The target is a tail assembly chaperone from unclassified Queuovirinae.

Target sequence: MDMTKFYTRDSAEKGIKLPLILPNGEKTDEYLVVLGVDSDTFRKANTVAIRSSANVRMTMPKATEEELAAAQDEIELELIATLVTDWSFETECTKANVIEFLRNAPQLRDAVNIKAASRAAFFEKGATN

Starting binder, a nanobody numbered sequentially along its chain: DVQLVESGGGLVQAGGSLRVSCAASGRTSRLYVMGWFRQAPGKEREFVAAIILYDDSTYYADSVKGRFTISRDSAKNTVYLQMNSLKPEDTAVYYCAAGVISLGSLALEAKNYWYWGQGTQVTVSS

Predicted structure:
């Protein structure tokens, strides 16, 4: 068996479509393009996010505990948003727009998080996108 | 923020069993994975087991498969590591860790975990 059949990095970097469902369960034609956790893009972002998270208290010495928690959540959101590289919406898919979208659609933030770890989905879908 | 507190460590004879626990408090709704790592004196921290909080899928280091079981009580935000058939080489400080990304097989790598407990000592005598 060809050893390249076990490769996941390129498929994870291409990403796969995540179909979007409204909160009431209604299916739509909308989708996000989501990277896999094996992608170089995600792995680099994750390293940066972990360092930022470890230093948040030091960079905000006068912040309340509530403000520190909000800063942590923002670092997490920014990391999750890195996973979304395209979408079906007419709005341009920029990092800022993805962050705002996921902030206001926490169920989709969760869906992106879970989908990115589903290696099997990227193995086949990444090859045919 | 998130705090992790381990408990249940101690001294046990080879072949014996021990259960360690990790209680998570604070912003726990954002945790997607919890795991156990261990560090013996003079060695690097190594992966032991992890559980994905979304679907309870589990991962184990080859050295503990069939002997250790990771589980959780979602009502109490607590993760357990049941350690059976203990060997002297299992002696280590056991650390609880938690992550904010559903990691899949990346759960084996310590660098991907955001939060860490203080550790609990497990000593297996021969």
């Amino acid at each position: 068996m060809d050893m390249t059949k076990f490769y996941t990095r390129d498929s994870a970097e291409k990403g796969i479509k995540l179909p979007l469902i409204l909160p009431n369960g209604e299916k739509t034609d909308e989708y996000l393009v989501v990277l896999g956790v094996d992608s170089d893009t995600f792995r680099k972002a994750n390293t940066v996010a972990i360092r930022s998270s470890a230093n948040v208290r030091m960079t905000m010495p006068k912040a309340t505990e509530e403000e520190l928690a909000a800063a942590q959540d923002e670092i997490e959101l920014e990391l999750i948003a890195t996973l979304v590289t395209d979408w079906s919406f007419e709005t341009e898919c920029t990092k800022a727009n993805v962050i705002e979208f996921l902030r206001n659609a926490p169920q989709l933030r969760d869906a992106v998080n879970i989908k990115a770890a589903s290696r099997a989905a990227f193995f086949e879908k990444g090859a045919t996108n | 923020d998130v705090q992790l507190v381990e408990s249940g460590g101690g001294l046990v004879q080879a072949g014996g069993s021990l259960r360690v626990s990790c209680a998570a408090s604070g912003r726990t709704s954002r945790l997607y994975v919890m795991g156990w790592f261990r560090q013996a004196p003079g060695k690097e921290r190594e992966f032991v087991a992890a559980i994905i909080l979304y679907d309870d899928s589990t991962y184990y280091a080859d050295s503990v498969k069939g002997r250790f079981t990771i589980s959780r009580d979602s009502a109490k935000n607590t993760v357990y590591l049941q350690m059976n058939s203990l060997k002297p080489e299992d002696t280590a400080v056991y650390y609880c860790a938690a992550g904010v990304i559903s990691l899949g097989s990346l759960a084996l790598e310590a660098k991907n975990y955001w939060y860490w407990g203080q550790g609990t000592q497990v000593t297996v005598s021969s």

Nothing here was measured; all structures and effects on binding are a model's predictions.

## Design 1

Q: Binder R30 forms a salt bridge with target D73 and lies against target R109. Binder V100 contacts target E76 and N113, and binder E109 pairs with target R43. What does R30→L + V100→S + E109→L do to binding?

A: Predicted binding becomes much weaker, and the model cannot place the binder reliably. Removing two salt bridges together may be responsible.

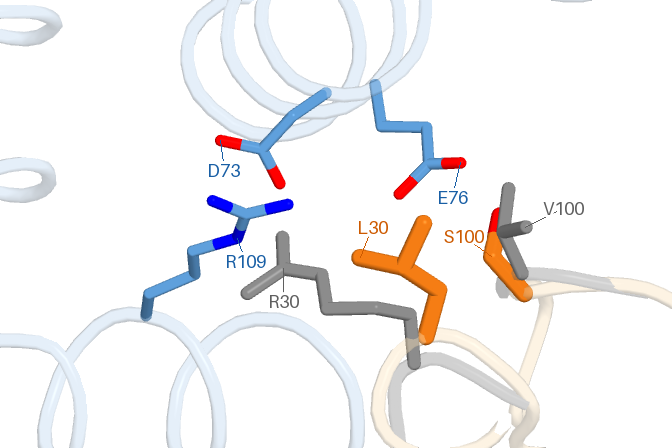
R30→L and V100→S overlaid on the earlier pose near target D73, E76 and R109, with old side chains gray, new ones orange and target residues blue. The close-ups each come from a single predicted structure, whose polar contacts are dashed; the text follows the consensus of the predictions, so the two can differ.

## Design 2

Q: Binder S102 makes a backbone hydrogen bond to target N113, and binder L103 grazes target V37 and A117. If S102→H + L103→Y were the only difference from the baseline, would binding remain the same?

A: No, it is predicted to fall sharply. No dependable pose emerges, perhaps because two rings crowd this stretch of CDR3.

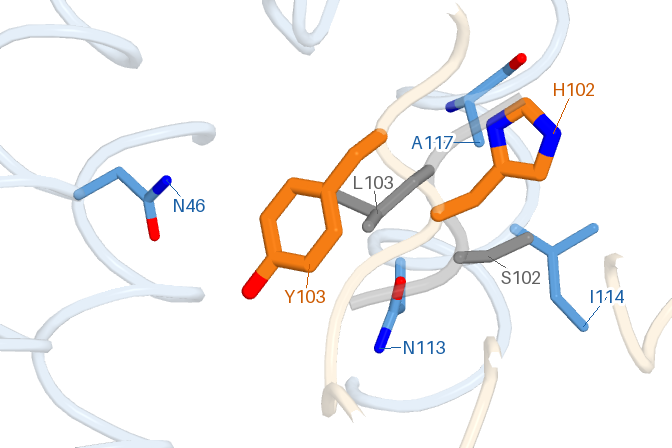
S102→H and L103→Y near target N113, I114 and A117.

## Design 3

Q: Binder R30 sits by target D73 and R109, binder Y32 hydrogen-bonds to target D110, and binder G99 has no steady contact. Does R30→S + Y32→F + G99→A lose or gain affinity?

A: It gains a great deal of predicted affinity and becomes the baseline. Binder F32 rests against target D110, N113 and I114, while binder S30 skims target E76 and binder A99 stays uninvolved. Less repulsion from target R109 and better ring packing may both help, though no mutation is tested alone.

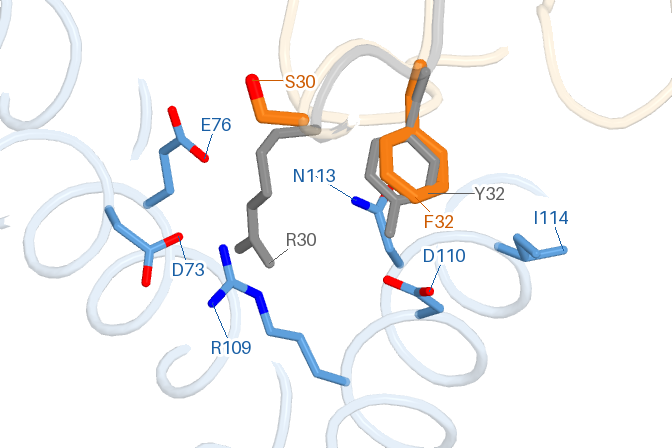
Y32→F and R30→S near target D73, R109, D110, N113 and I114.

## Design 4

Q: Binder R27 forms salt bridges with target D73 and E76, and binder Y54 leans on target I114. Is R27→Y + Y54→K worth making?

A: Probably not; binding is predicted to drop steeply. Binder Y27 retains only packing against target A69. Binder K54 pairs with target D110, which apparently cannot make up for the lost interactions.

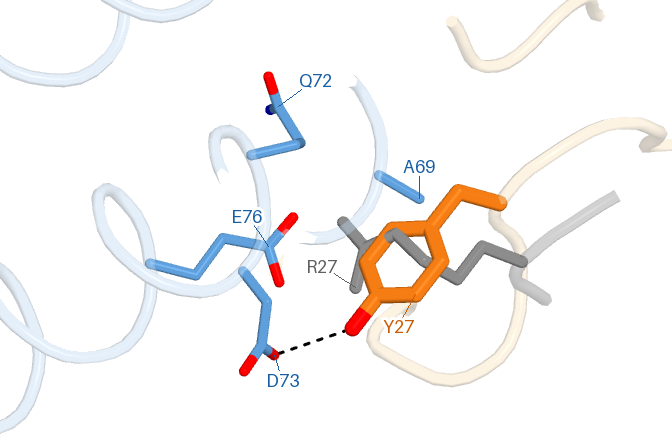
R27→Y near target A69, D73 and E76.

## Design 5

Q: Binder S105 hydrogen-bonds to target R119, binder Y113 brushes target I50, and binder Y115 lightly meets target S53, Q72 and E76. How does S105→H + Y113→L + Y115→K affect binding?

A: Modelled binding becomes far weaker, and the binder's position is uncertain. Losing the serine's hydrogen bond could matter, but so could losing either tyrosine.

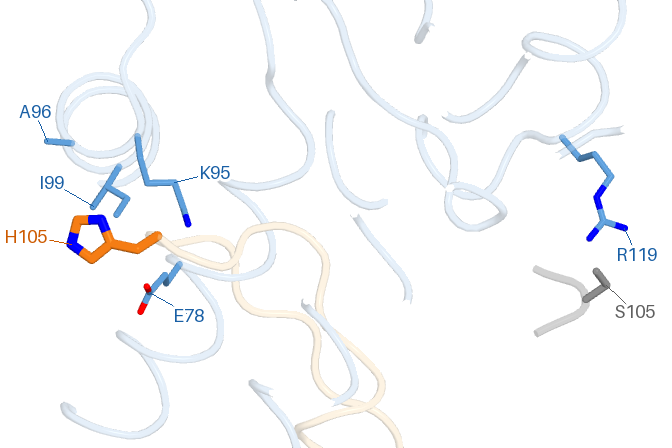
S105→H overlaid on the earlier pose, with target residues including R119.

## Design 6

Q: Binder L106 touches target V37 and F42, and binder W114 nestles among target A49, I50, S53, I75, E76 and L79. Would binding stay the same with L106→Y + W114→L?

A: No, a large decrease is predicted. Binder Y106 shifts to target D38 and R43, and binder L114 keeps only target I50. Leucine probably cannot cover the broad, largely hydrophobic patch that tryptophan spans.

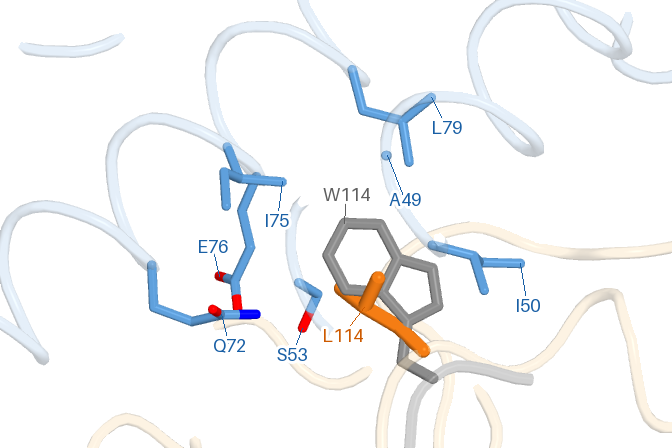
W114→L among target A49, I50, S53, I75, E76 and L79.

## Design 7

Q: Binder F32 lies against target D110, N113 and I114, and binder S102 hydrogen-bonds with the backbone and side chain of target N113. Does F32→Y + S102→V raise or lower affinity?

A: It lowers predicted affinity. Binder Y32 regains its hydrogen bond to target D110 but leaves target I114. Binder V102 meets target I114 and A117, yet of the bonds to target N113 it keeps only the one from its own backbone. Either trade may be the costly one.

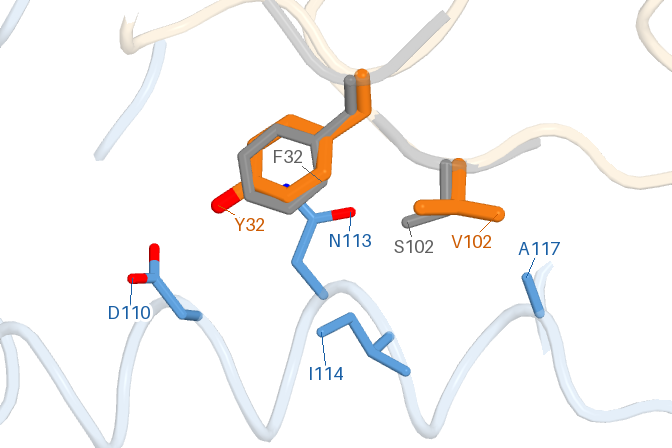
S102→V and F32→Y near target D110, N113, I114 and A117.

## Design 8

Q: Binder A107 has no lasting target contact, and binder K111 just reaches target I50. Is A107→V + K111→E worthwhile?

A: Probably, yes. A gain in binding is predicted, and this becomes the baseline. Binder V107 remains off the interface, binder E111 grazes target R43 and I50, and binder W114 adds a hydrogen bond to target N46. Removing a positive charge near target R43 plausibly helps.

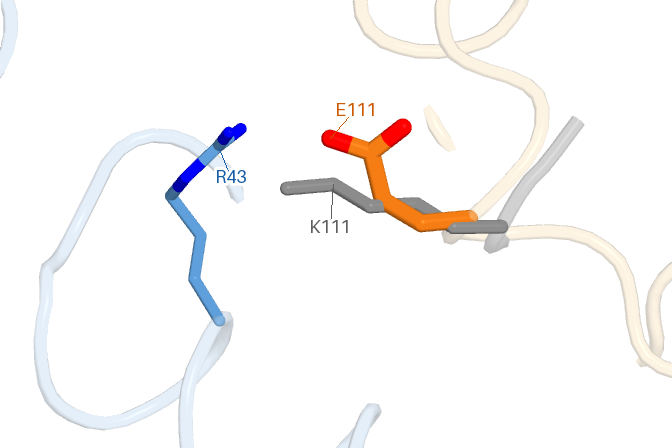
K111→E near target R43.

## Design 9

Q: Binder Y54 rests on target I114, while binder Y59 has no steady partner. What consequence does Y54→I + Y59→I have?

A: Predicted binding becomes weaker. Binder I54 still meets target I114 and binder I59 gains no partner, so the contacts do not explain the decline.

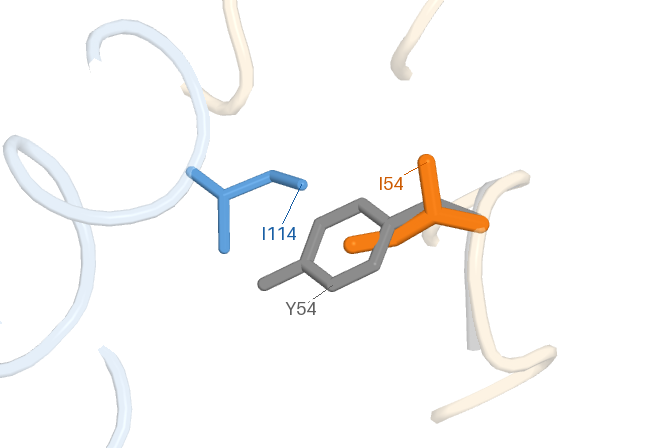
Y54→I beside target I114.

## Design 10

Q: Binder L103 sits against target F42, and binder G104 skims target A117. With only L103→G + G104→S changed, would binding hold steady?

A: No, it is expected to decrease greatly. Binder G103 merely brushes target V37 and A117, as binder S104 does target R119. The salt bridge from binder E109 to target R43 and the hydrogen bond from binder W114 to target N46 also vanish, suggesting that the loop shifts.

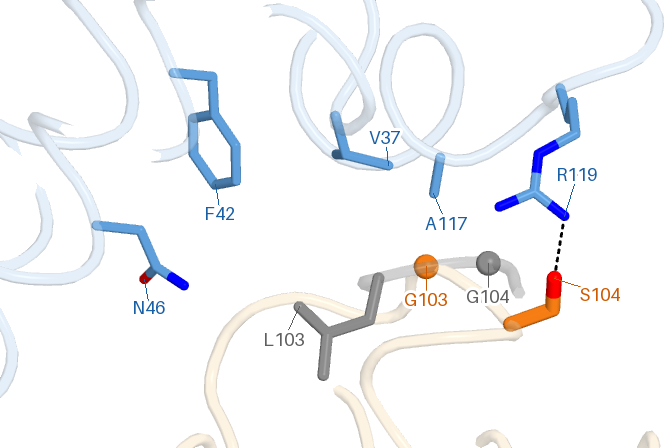
L103→G and G104→S near target V37, F42, A117 and R119.

## Design 11

Q: Binder E111 lightly touches target R43 and I50, as binder N112 does target N46 and I50. Does E111→Y + N112→Q gain or lose affinity?

A: Neither; predicted affinity is about the same, and the baseline stays. Binder Y111 hydrogen-bonds to target R43, and binder Q112 to target N46. These bonds may do little more than replace bonds to water.

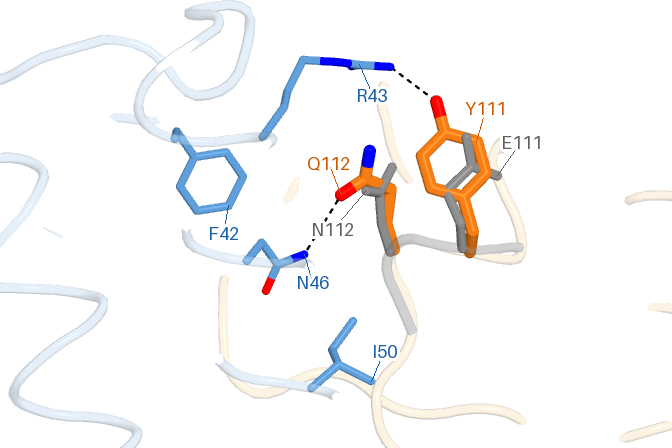
N112→Q and E111→Y near target R43, N46 and I50.

## Design 12

Q: Binder S30 grazes target E76, while binder W114 bonds to target N46 and covers the patch around target I50, I75 and L79. Is S30→Y + W114→P worth trying?

A: Probably not; a large fall in binding is predicted, with no trustworthy pose. Proline lacks tryptophan's surface and hydrogen-bond donor and restricts the backbone, making it the likelier cause.

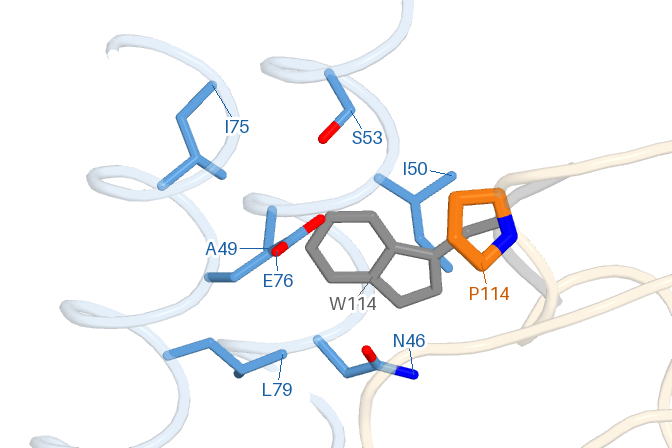
W114→P near target N46, I50, I75 and L79.

## Design 13

Q: Binder L108 makes no consistent target contact, and binder Y113 only skirts target I50. What follows for binding from L108→R + Y113→M?

A: Predicted binding becomes stronger, and both mutations join the baseline. Their own contacts are unchanged and do not explain the gain. The effect may be indirect: binder Y115 now hydrogen-bonds to target Q72, and binder I101 trades target L79 for target N113.

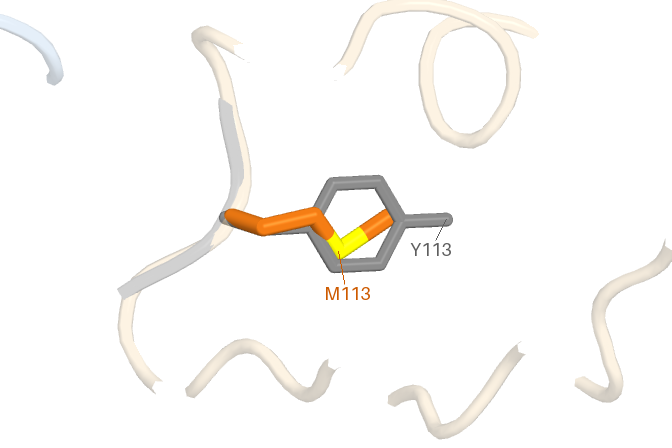
Y113→M, with no target residue close enough to draw.

## Design 14

Q: Binder R27 lies along target A69 and Q72 and pairs with target D73 and E76. Binder N112 faintly contacts target R43, N46 and I50. Would R27→I + N112→S leave binding unchanged?

A: No, computed binding decreases sharply, and the binder finds no clear placement. Isoleucine cannot form arginine's salt bridges, which probably matters more than the shortened side chain at binder position 112.

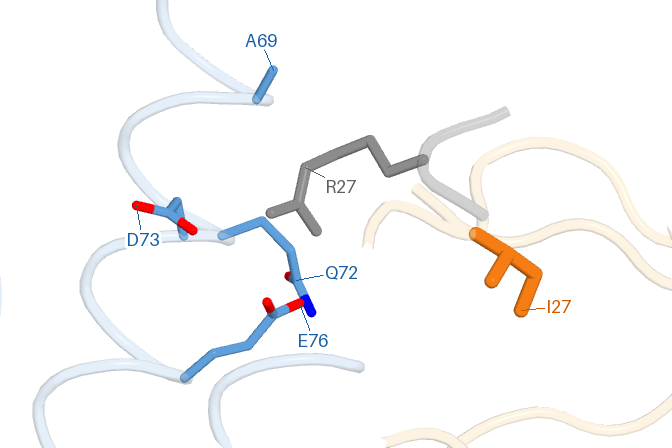
R27→I overlaid on the earlier pose near target A69, Q72, D73 and E76.

## Design 15

Q: Binder R27 bridges target D73 and E76, and binder Y115 hydrogen-bonds to target Q72. Does R27→K + Y115→R lose or gain affinity against the baseline?

A: It loses heavily in predicted affinity, and the pose is unresolved. Lysine keeps the charge but may not span both acids as arginine's forked tip does. Replacing the tyrosine could also account for the loss.

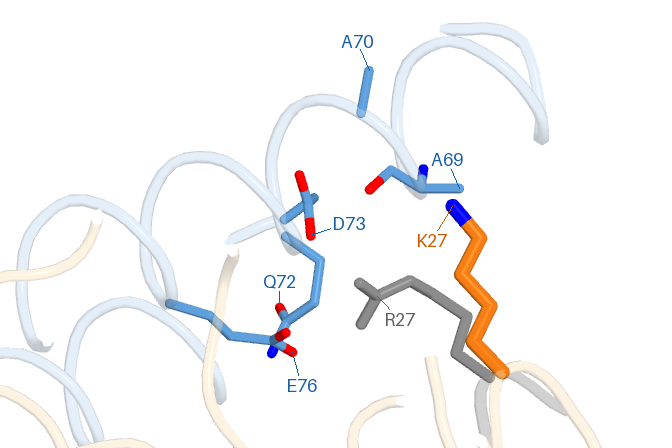
R27→K overlaid on the earlier pose near target Q72, D73 and E76.

## Design 16

Q: Binder R27 engages target D73 and E76, and binder L103 leans on target F42. Would R27→Q + L103→D pay off?

A: Probably not; predicted binding falls a long way, and the model settles on no reliable arrangement. Glutamine offers the acids no charge, and aspartate likely suits a hydrophobic neighbour poorly.

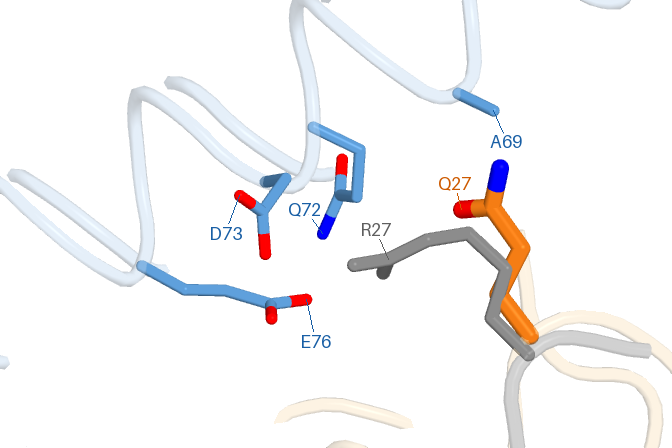
R27→Q overlaid on the earlier pose near target D73 and E76.

## Design 17

Q: Binder Y54 contacts target I114, and binder L106 contacts target V37. What effect does Y54→F + L106→I have on binding?

A: Essentially none is predicted, so the baseline stays. Both contacts survive, and binder I106 also reaches target R43. The tyrosine's hydroxyl appears dispensable.

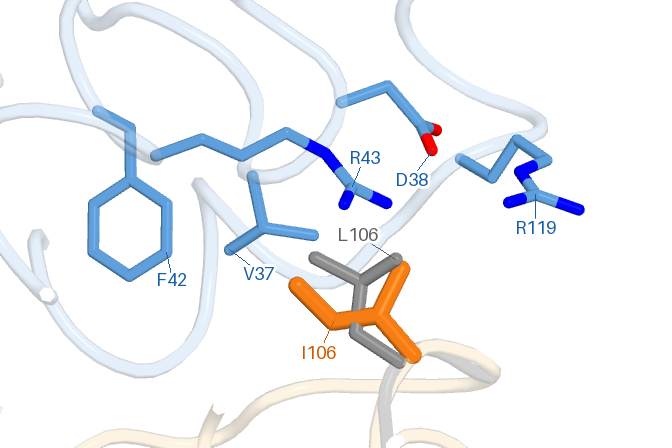
L106→I near target V37, F42 and R43.

## What the predictions favor

The best design overall is Design 13, which carries R30→S + Y32→F + G99→A + A107→V + L108→R + K111→E + Y113→M and is predicted to bind far better than the starting nanobody.

Its sequence: DVQLVESGGGLVQAGGSLRVSCAASGRTSSLFVMGWFRQAPGKEREFVAAIILYDDSTYYADSVKGRFTISRDSAKNTVYLQMNSLKPEDTAVYYCAAAVISLGSLVREAENMWYWGQGTQVTVSS

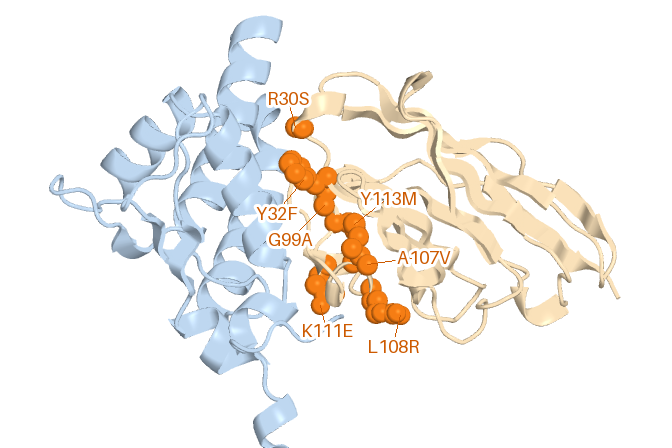
The whole final complex, with the target pale blue, the binder pale orange and side chains that differ from the start as orange spheres.

The predictions favor a binder with arginine at position 27, facing target D73 and E76, and tryptophan at 114, covering the helical patch around target I50, I75 and L79. Every design replacing either fares far worse, though always with another mutation alongside.

In the binder's CDR3, they favor hydrophobic side chains at 101, 103 and 106 against target F42 and V37, with the backbones of binder V100 and S102 bonded to target N113. Polar binder residues complete the interface: S105, E109 and Y115 meet target R119, R43 and Q72, respectively. Near target I114, the preferred binder residues are aromatic, with phenylalanine at 32 and tyrosine or phenylalanine at 54.

The predictions tentatively argue against positive charge at binder positions 30 and 111, near target arginines, and against bulk at binder position 102 or glycine or aspartate at 103. An added hydrogen bond or salt bridge does not guarantee a predicted gain, especially when existing packing or charge pairs are given up for it.